# Shaping a nanobody against a Hymenobacter STAS/SEC14 protein

The target was a STAS/SEC14 domain-containing protein from Hymenobacter.

Target sequence: MAAAYFLHNADLLILENQAGKVVYHSAGYVRLDWYSTPASDAEVQRLYEAASEALLQYGVTGILTDHRDMRPLSADLQHWLVSTWTQQAVQDCGYQRAAVVQSFNVFSRLAAAQVVMQLGRLPLTVKYFDNEAEAESWLLEE

Starting nanobody, numbered sequentially rather than by an antibody scheme: QVQLQESGGGLVQPGGSLRLSCAASGTDFSGRSMGWYRQAPGKERELVASIRSSGTTIYAESVEGRFTISRDNVKNTLYLQMNSLKPEDTAMYYCRDQSTGSWGQGTQVTVSS

Backbone model:
């Protein structure tokens, strides 16, 4: 049942590098999955860019980002996310919803909370979840 | 709220041309990031062409050199000029406001072999 369903509904890999992967889920959202292996800021930035490009490519509005294994973001990455990437993703790619599956790493959660607080003026809704099923359900609502 | 209405689709022979139009109402069209998408039966919806808020245009590799996206800010209308049409261009074509995520109703393009 589940195996057959996932084969027909298989994710489309957009990009994978040392930092993680970007996947288009055919239900209509983008996944951003992070690895715990060390990676450069450039590799992290490339995944965010691939995610917003996928939003544009497939005409969808939501990213499910799984922070449970994610390493802490550098201060430079946090600044770039707030000042550059998120604004462009909202303006040019249709980014409207971020479903964040919580990281067990304390630094990642603190860094993510700081980014969310700095994004409060954009028309972007961010919600936190402790499981993927609820995150997905929320992204697929209206 | 932006409302989008596509037109200009139809049946055409391979090698032919069509121009799609998307009329936008209810807002200032200039400076918006807009796009054309298509969806063939059984396939995922995909970007065909986009014009960004900066004015930069983006094309899918499959249509580059054959399709041209443009807009008329006076008429609040987005266009897609489609030349050298191929059977694989057959799809429902949708206009989208990229910043709001709003979609038009779609217009069918059929390229018969």
């Amino acid at each position: 049942m589940a195996a057959a369903y996932f084969l027909h509904n298989a994710d489309l890999l957009i990009l994978e590098n040392q930092a993680g992967k970007v996947v288009y889920h055919s239900a209509g959202y983008v996944r951003l999955d992070w690895y715990s292996t060390p990676a450069s800021d450039a590799e992290v930035q490339r995944l965010y860019e691939a995610a917003s490009e996928a939003l544009l490519q497939y005409g969808v509005t939501g990213i499910l980002t799984d922070h449970r294994d994610m390493r802490p973001l550098s201060a430079d990455l946090q600044h770039w996310l707030v000042s550059t990437w998120t604004q462009q993703a909202v303006q040019d790619c249709g980014y409207q919803r971020a479903a964040v599956v919580q990281s067990f790493n304390v630094f990642s959660r603190l860094a993510a909370a700081q980014v969310v607080m700095q994004l409060g003026r954009l028309p972007l809704t961010v919600k936190y979840f402790d499981n993927e099923a609820e995150a997905e359900s929320w992204l697929l609502e209206e | 709220q932006v409302q989008l209405q596509e037109s200009g689709g139809g049946l055409v022979q391979p090698g032919g041309s069509l121009r799609l139009s998307c009329a936008a109402s209810g807002t200032d069209f200039s400076g918006r990031s807009m796009g054309w998408y298509r969806q063939a039966p059984g396939k995922e919806r995909e970007l065909v062409a986009s014009i960004r808020s900066s004015g930069t245009t983006i094309y899918a590799e499959s249509v580059e050199g054959r399709f041209t996206i443009s807009r008329d800010n006076v008429k609040n209308t987005l266009y897609l000029q489609m030349n050298s049409l191929k059977p694989e261009d057959t799809a429902m074509y949708y206009c989208r406001d990229q910043s709001t995520g709003s979609w038009g109703q779609g217009t069918q393009v059929t390229v018969s072999s």

All structures and outcomes here were computed rather than measured, with each change judged from a prediction of the interface.

## CDR3 and CDR2 around target L56 and D92

Trial 1 made two replacements in the nanobody's CDR3 loop, R96V+Q98L. R96 had rested against target G59, while Q98 lay against target L56 and shared a backbone hydrogen bond with target G94. Predicted binding was weaker, so the starting design remained the incumbent. The variant could not be placed reliably on the target, but two hydrophobic side chains may have been a poor match for the polar backbone of the target's loops.

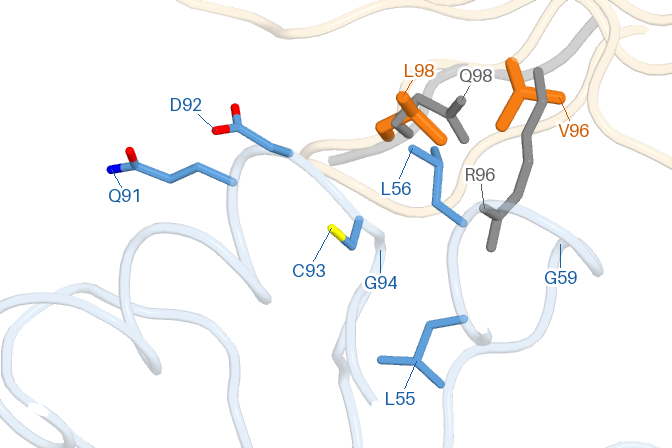
Binder R96V+Q98L near target L56, G59 and G94, with old side chains in gray, new ones in orange and target residues in blue. The close-ups each come from a single predicted structure, whose polar contacts are dashed; the description keeps to bonds found in a majority of the models.

Trial 2 combined I58Y+Q98K. I58, in CDR2, had only grazed target L56, the leucine that Q98 also touched. The pair was predicted to diminish binding greatly. No dependable binding geometry emerged, though an aromatic ring and an extra positive charge may have been hard to fit around that leucine.

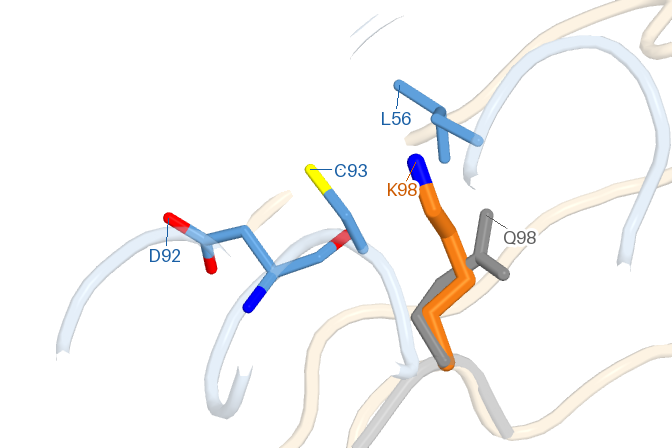
Binder Q98K, overlaid on the earlier design's pose, beside target L56, D92 and C93.

In trial 3, R52I+S53F changed the CDR2 residues facing target D92. R52 had leaned on this aspartate, and S53 had hydrogen-bonded to it through both backbone and side chain. The variant was predicted to bind far worse. Its contacts were uncertain, but the chemistry suggested a cause: a carboxylate would lose a positive neighbor and a hydroxyl partner, and get only hydrocarbon in return.

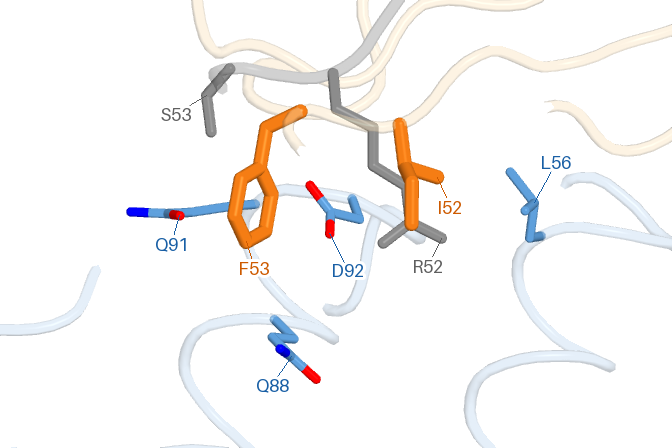
Binder R52I+S53F with target Q88, Q91 and D92.

## CDR3 along the target's loops and Q91

Trial 4 introduced T100N+G101A. The backbone of binder T100 had hydrogen-bonded to target Q96, which binder G101 just brushed. Predicted binding was sharply reduced, and the nanobody had no well-defined placement. A change in loop shape could have disturbed that bond, although this trial could not separate the two replacements.

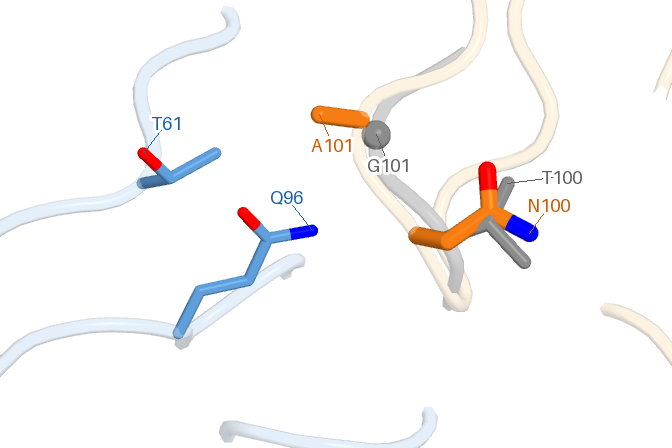
Binder T100N+G101A, superimposed on the earlier design's pose, near target T61 and Q96.

Trial 5, R96S+S99I, altered the binder residues lying against target G59 and Q91, respectively. It was predicted to be strongly deleterious. There was no trustworthy pose to inspect, but serine may have lacked arginine's reach, or branched isoleucine may have sat awkwardly beside the polar glutamine.

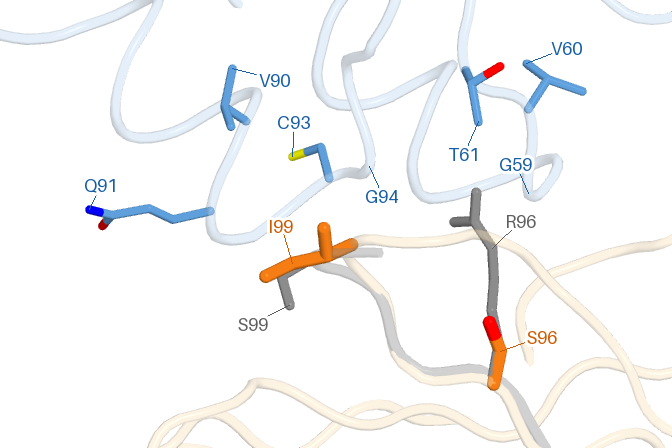
Binder R96S+S99I, laid over the earlier design's pose, with target G59, T61 and Q91.

Trial 6 paired S33A+S99D. S33, in CDR1, had touched target D92 and hydrogen-bonded to its backbone, while S99 met the neighboring target Q91. Predicted binding was much weaker, with the new contacts unresolved. One plausible cause was repulsion between the added aspartate and target D92, though the loss of the S33 hydroxyl was not tested separately.

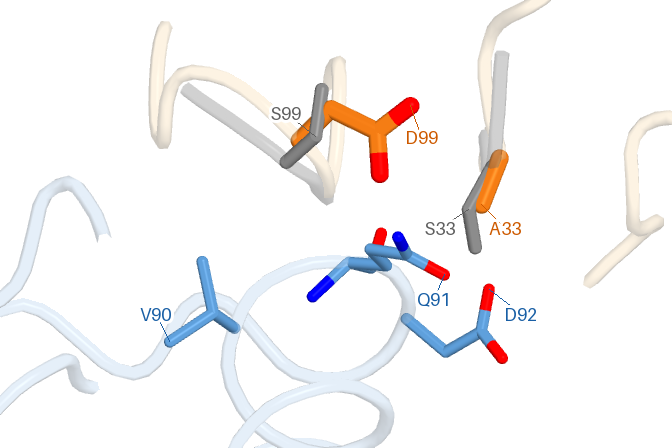
Binder S33A+S99D, overlaid on the earlier design's pose, beside target V90, Q91 and D92.

## The surface between target L56 and G94

Trial 7 tested S50L+R96T. Binder S50 had made only glancing contact with target L56, and binder R96 sat against target G59. This pair was predicted to diminish binding, and it gave no reliable pose. Leucine could in principle have offered target L56 a hydrophobic partner, but it may have crowded the site, or threonine may have been a poor substitute for the long arginine.

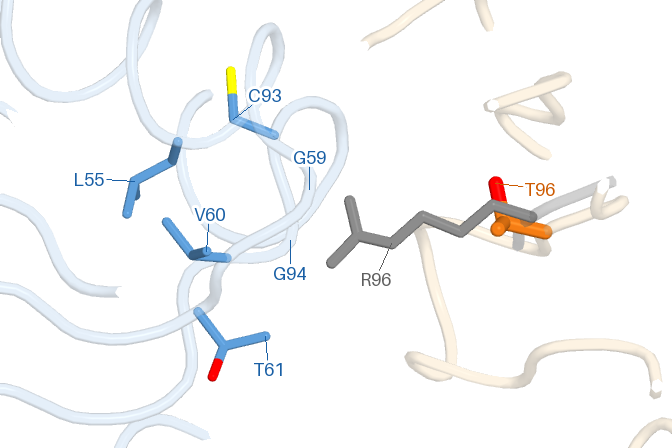
Binder R96T near target G59, V60, T61 and G94.

In trial 8, R32H+Q98D changed an arginine with no consistent target contact and the glutamine between target L56 and G94. The design was predicted to bind much worse, and its position on the target was unclear. Both replacements made the binder less positive, which probably did not suit a surface carrying target E53 and D92.

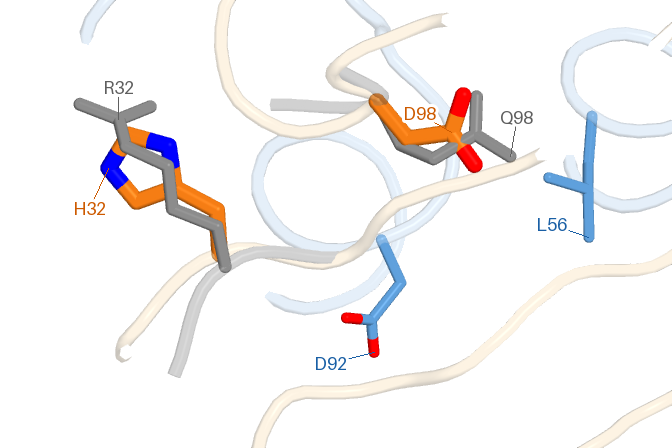
Binder R32H+Q98D, superimposed on the earlier design's pose, with target L56 and D92.

Trial 9, Q98N+G101Y, shortened the amide side chain touching target L56 and put a ring on the glycine that skimmed target Q96. Predicted binding was greatly reduced. No convincing pose was available to explain this. The jump from glycine to tyrosine was the more drastic change and may have reshaped CDR3.

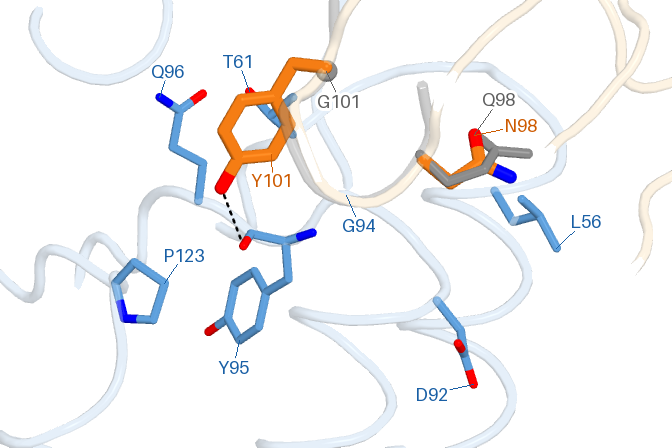
Binder Q98N+G101Y among target L56, G94, Y95 and Q96.

Trial 10 brought together S33A+Q98N. S33 had hydrogen-bonded to the backbone of target D92, and Q98 had contacted target L56 and G94. Predicted binding was improved, and this design became the incumbent.

A33 gave up the hydrogen bond but still rested on target D92, and N98 kept both of the glutamine's contacts. Target Q91 gained a contact with binder S53 and a hydrogen bond from its backbone to binder S99. The smaller side chains may have let the loops settle closer to the end of that helix. Neither replacement could be credited alone, but their success together cast suspicion on S99D and G101Y in trials 6 and 9.

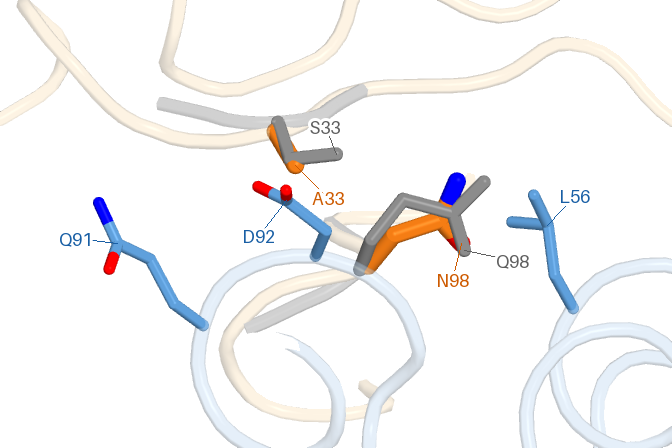
Binder S33A+Q98N beside target L56, Q91 and D92.

Trial 11 added R96Y+T100H to the new incumbent. Binder R96 had contacted target G59, and the backbone of T100 had bonded to target Q96. The combination was predicted to be highly deleterious. Its contacts could not be established, but two rigid rings may have fitted poorly against the target's loops.

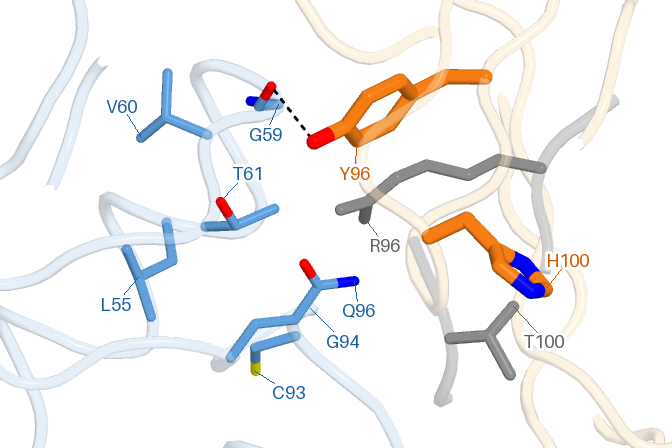
Binder R96Y+T100H with target G59, T61, G94 and Q96.

## CDR1 and its neighbors at target D92

Trial 12 made A33R+R52K, replacing two residues that both lay against target D92. Predicted binding was far weaker, and no pose was credible. More positive charge might seem attractive beside an aspartate, but arginine probably needed more room than position 33 offered. Lysine also lacked the broad, flat guanidinium group of R52.

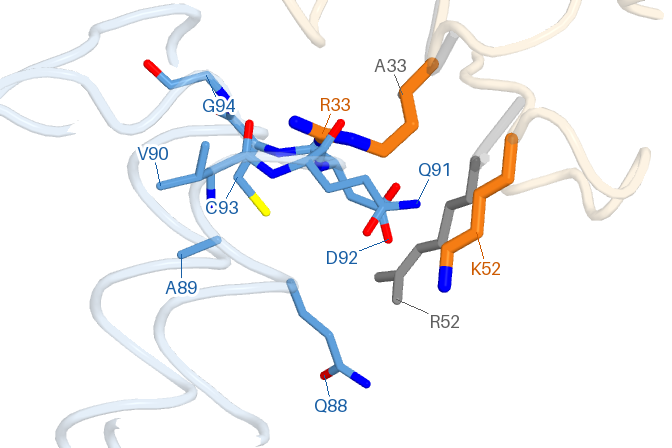
Binder A33R+R52K, laid over the earlier design's pose, near target Q88, Q91 and D92.

Trial 13 changed the same two neighbors of target D92 with A33R+R52N, in effect moving the arginine from CDR2 to CDR1. This was predicted to diminish binding severely, again without a settled pose. Net charge was unchanged, so the location of the charge, or the bulk that came with it, seemed to matter.

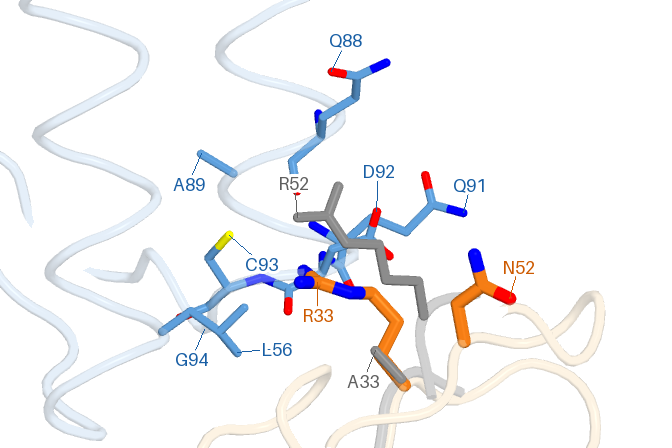
Binder A33R+R52N, overlaid on the earlier design's pose, with target L56, Q91 and D92.

In trial 14, A33Q+N98G enlarged the residue touching target D92 and removed the side chain from the one contacting target L56 and G94. The variant was predicted to bind far worse. Its geometry was doubtful, but glutamine may have crowded the helix, while glycine may have loosened CDR3 and left the leucine uncovered.

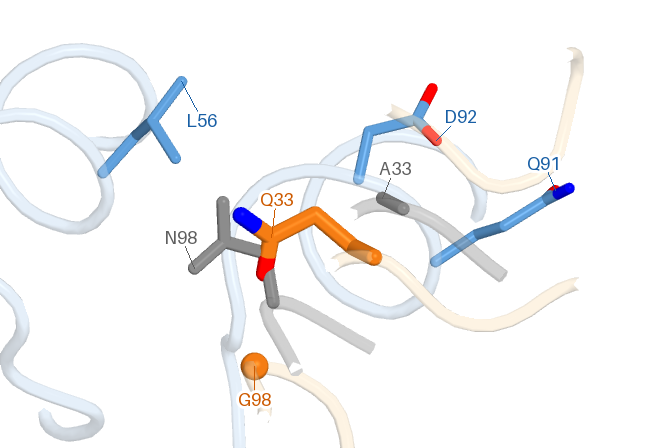
Binder A33Q+N98G near target L56, Q91 and D92.

Trial 15 tried A33P+R52N at the two positions resting on target D92. Predicted binding was heavily reduced, and the new contacts remained unknown. Proline could have distorted the CDR1 backbone, and asparagine had neither the length nor the charge of the arginine it replaced.

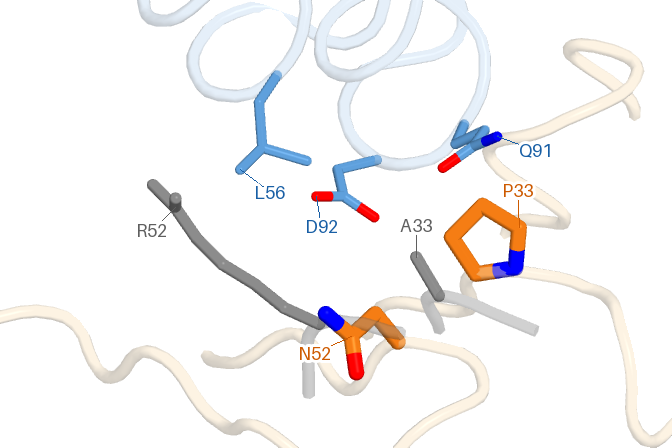
Binder A33P+R52N beside target L56, Q91 and D92.

## The interface around target G59, T61 and Q96

Trial 16 applied R96L+T100S to the arginine against target G59 and the threonine whose backbone bonded to target Q96. The pair was predicted to be deleterious. S100 preserved the backbone bond, but L96 scarcely reached target G59, and binder N98 lost its contact with target L56. This suggested that the arginine helped seat CDR3, although a contribution from T100S could not be excluded.

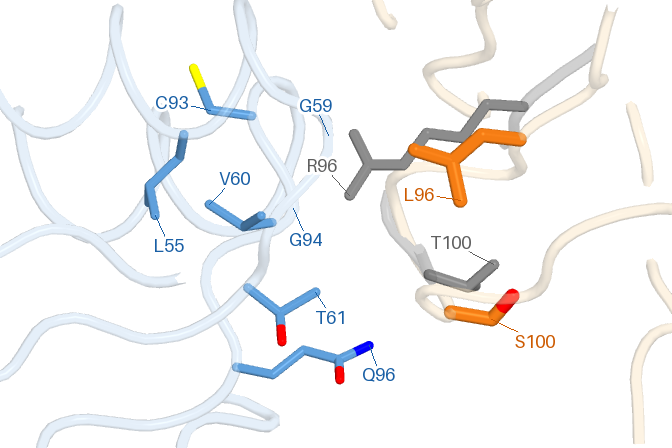
Binder R96L+T100S with target G59, T61, G94 and Q96.

Trial 17 installed two tyrosines, R96Y+G101Y. R96 had lain against target G59, while G101 lightly touched target T61 and Q96. Predicted binding was much weaker.

Y96 only grazed target T61 and G94, whereas Y101 pressed against target G94 and Q96 and hydrogen-bonded to the backbone of target Y95. Binder N98 formed new bonds to the backbones of target V90, Q91 and G94, but lost its contact with target L56 and its backbone-to-backbone bond with G94. Binder S99 also lost its bond to target Q91. The rings apparently rearranged CDR3, and the new contacts did not make up for those displaced.

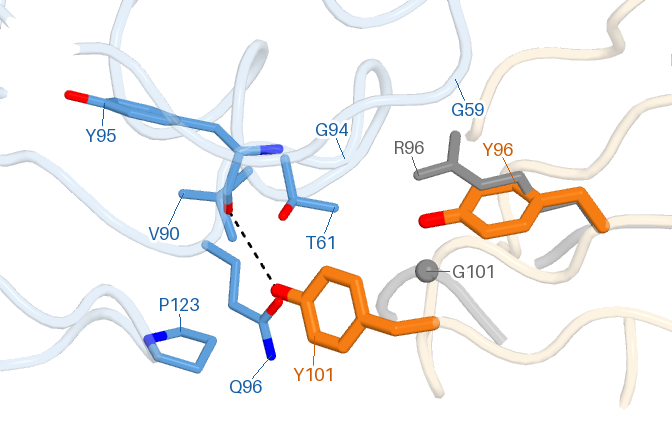
Binder R96Y+G101Y among target G59, T61, G94, Y95 and Q96.

Trial 18 combined I58S+G101A at two positions with only faint contacts, I58 with target L56 and G101 with target T61 and Q96. It was predicted to boost binding, and both replacements were kept.

S58 had no persistent target contact, and A101 merely brushed target T61, G94 and Q96. Elsewhere, binder R52 gained a salt bridge to target E53, while binder Y37 stopped nestling against target L56 and binder S53 lost its contacts with target Q91. The replaced residues' own contacts did not explain the gain, which may have come indirectly through the salt bridge.

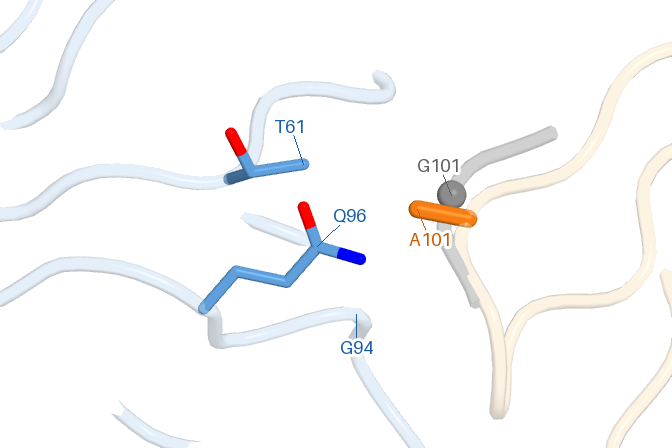
Binder G101A beside target T61, G94 and Q96.

## The interface as a whole

The best design came from trial 18 and carried S33A+I58S+Q98N+G101A. It was predicted to bind far better than the starting nanobody, with moderate confidence in the modelled interface.

Final sequence: QVQLQESGGGLVQPGGSLRLSCAASGTDFSGRAMGWYRQAPGKERELVASIRSSGTTSYAESVEGRFTISRDNVKNTLYLQMNSLKPEDTAMYYCRDNSTASWGQGTQVTVSS

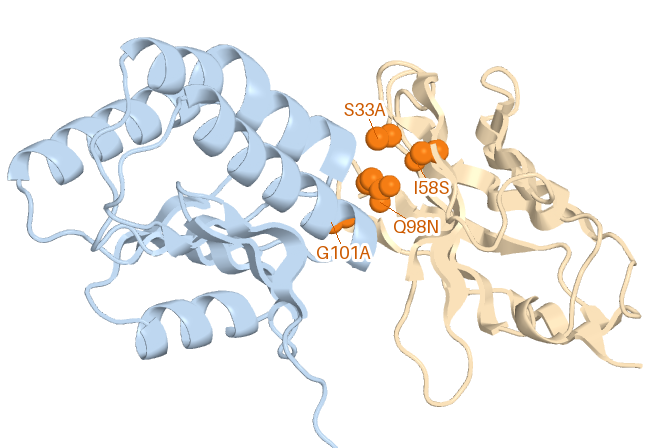
The whole final complex, with the target in pale blue, the binder in pale orange and the side chains changed by S33A+I58S+Q98N+G101A as orange spheres.

At the target's acidic patch, the predictions favored a long positive side chain next to a small hydrogen-bond donor. Binder R52 formed salt bridges with target E53 and D92, and binder S53 hydrogen-bonded to that same aspartate. Binder position 33 did best with alanine, and every pair that put arginine, glutamine or proline there was predicted to bind far worse.

Along the target's loops and helix ends, the predictions favored compact, polar CDR3 residues and hydrogen bonds involving backbone. Binder N98 touched target L56 and bonded to target G94, binder S99 bonded to target Q91, and binder T100 to target Q96. Binder R96 joined the framework aromatics Y37 and W103 around target G59, and no variant that replaced it was kept. Y37 also bonded to the backbone of target L56, while binder L47 covered target L56 and Q57. Small residues suited the peripheral binder positions 58 and 101.

The predictions argued against hydrophobic residues at binder positions 52 and 53, aspartate at 98 or 99, and rings at 96, 100 or 101. Since every trial changed two residues, these preferences remain inferences from pairs. Overall, the predictions favored keeping the two interface arginines and making modest changes in size around them.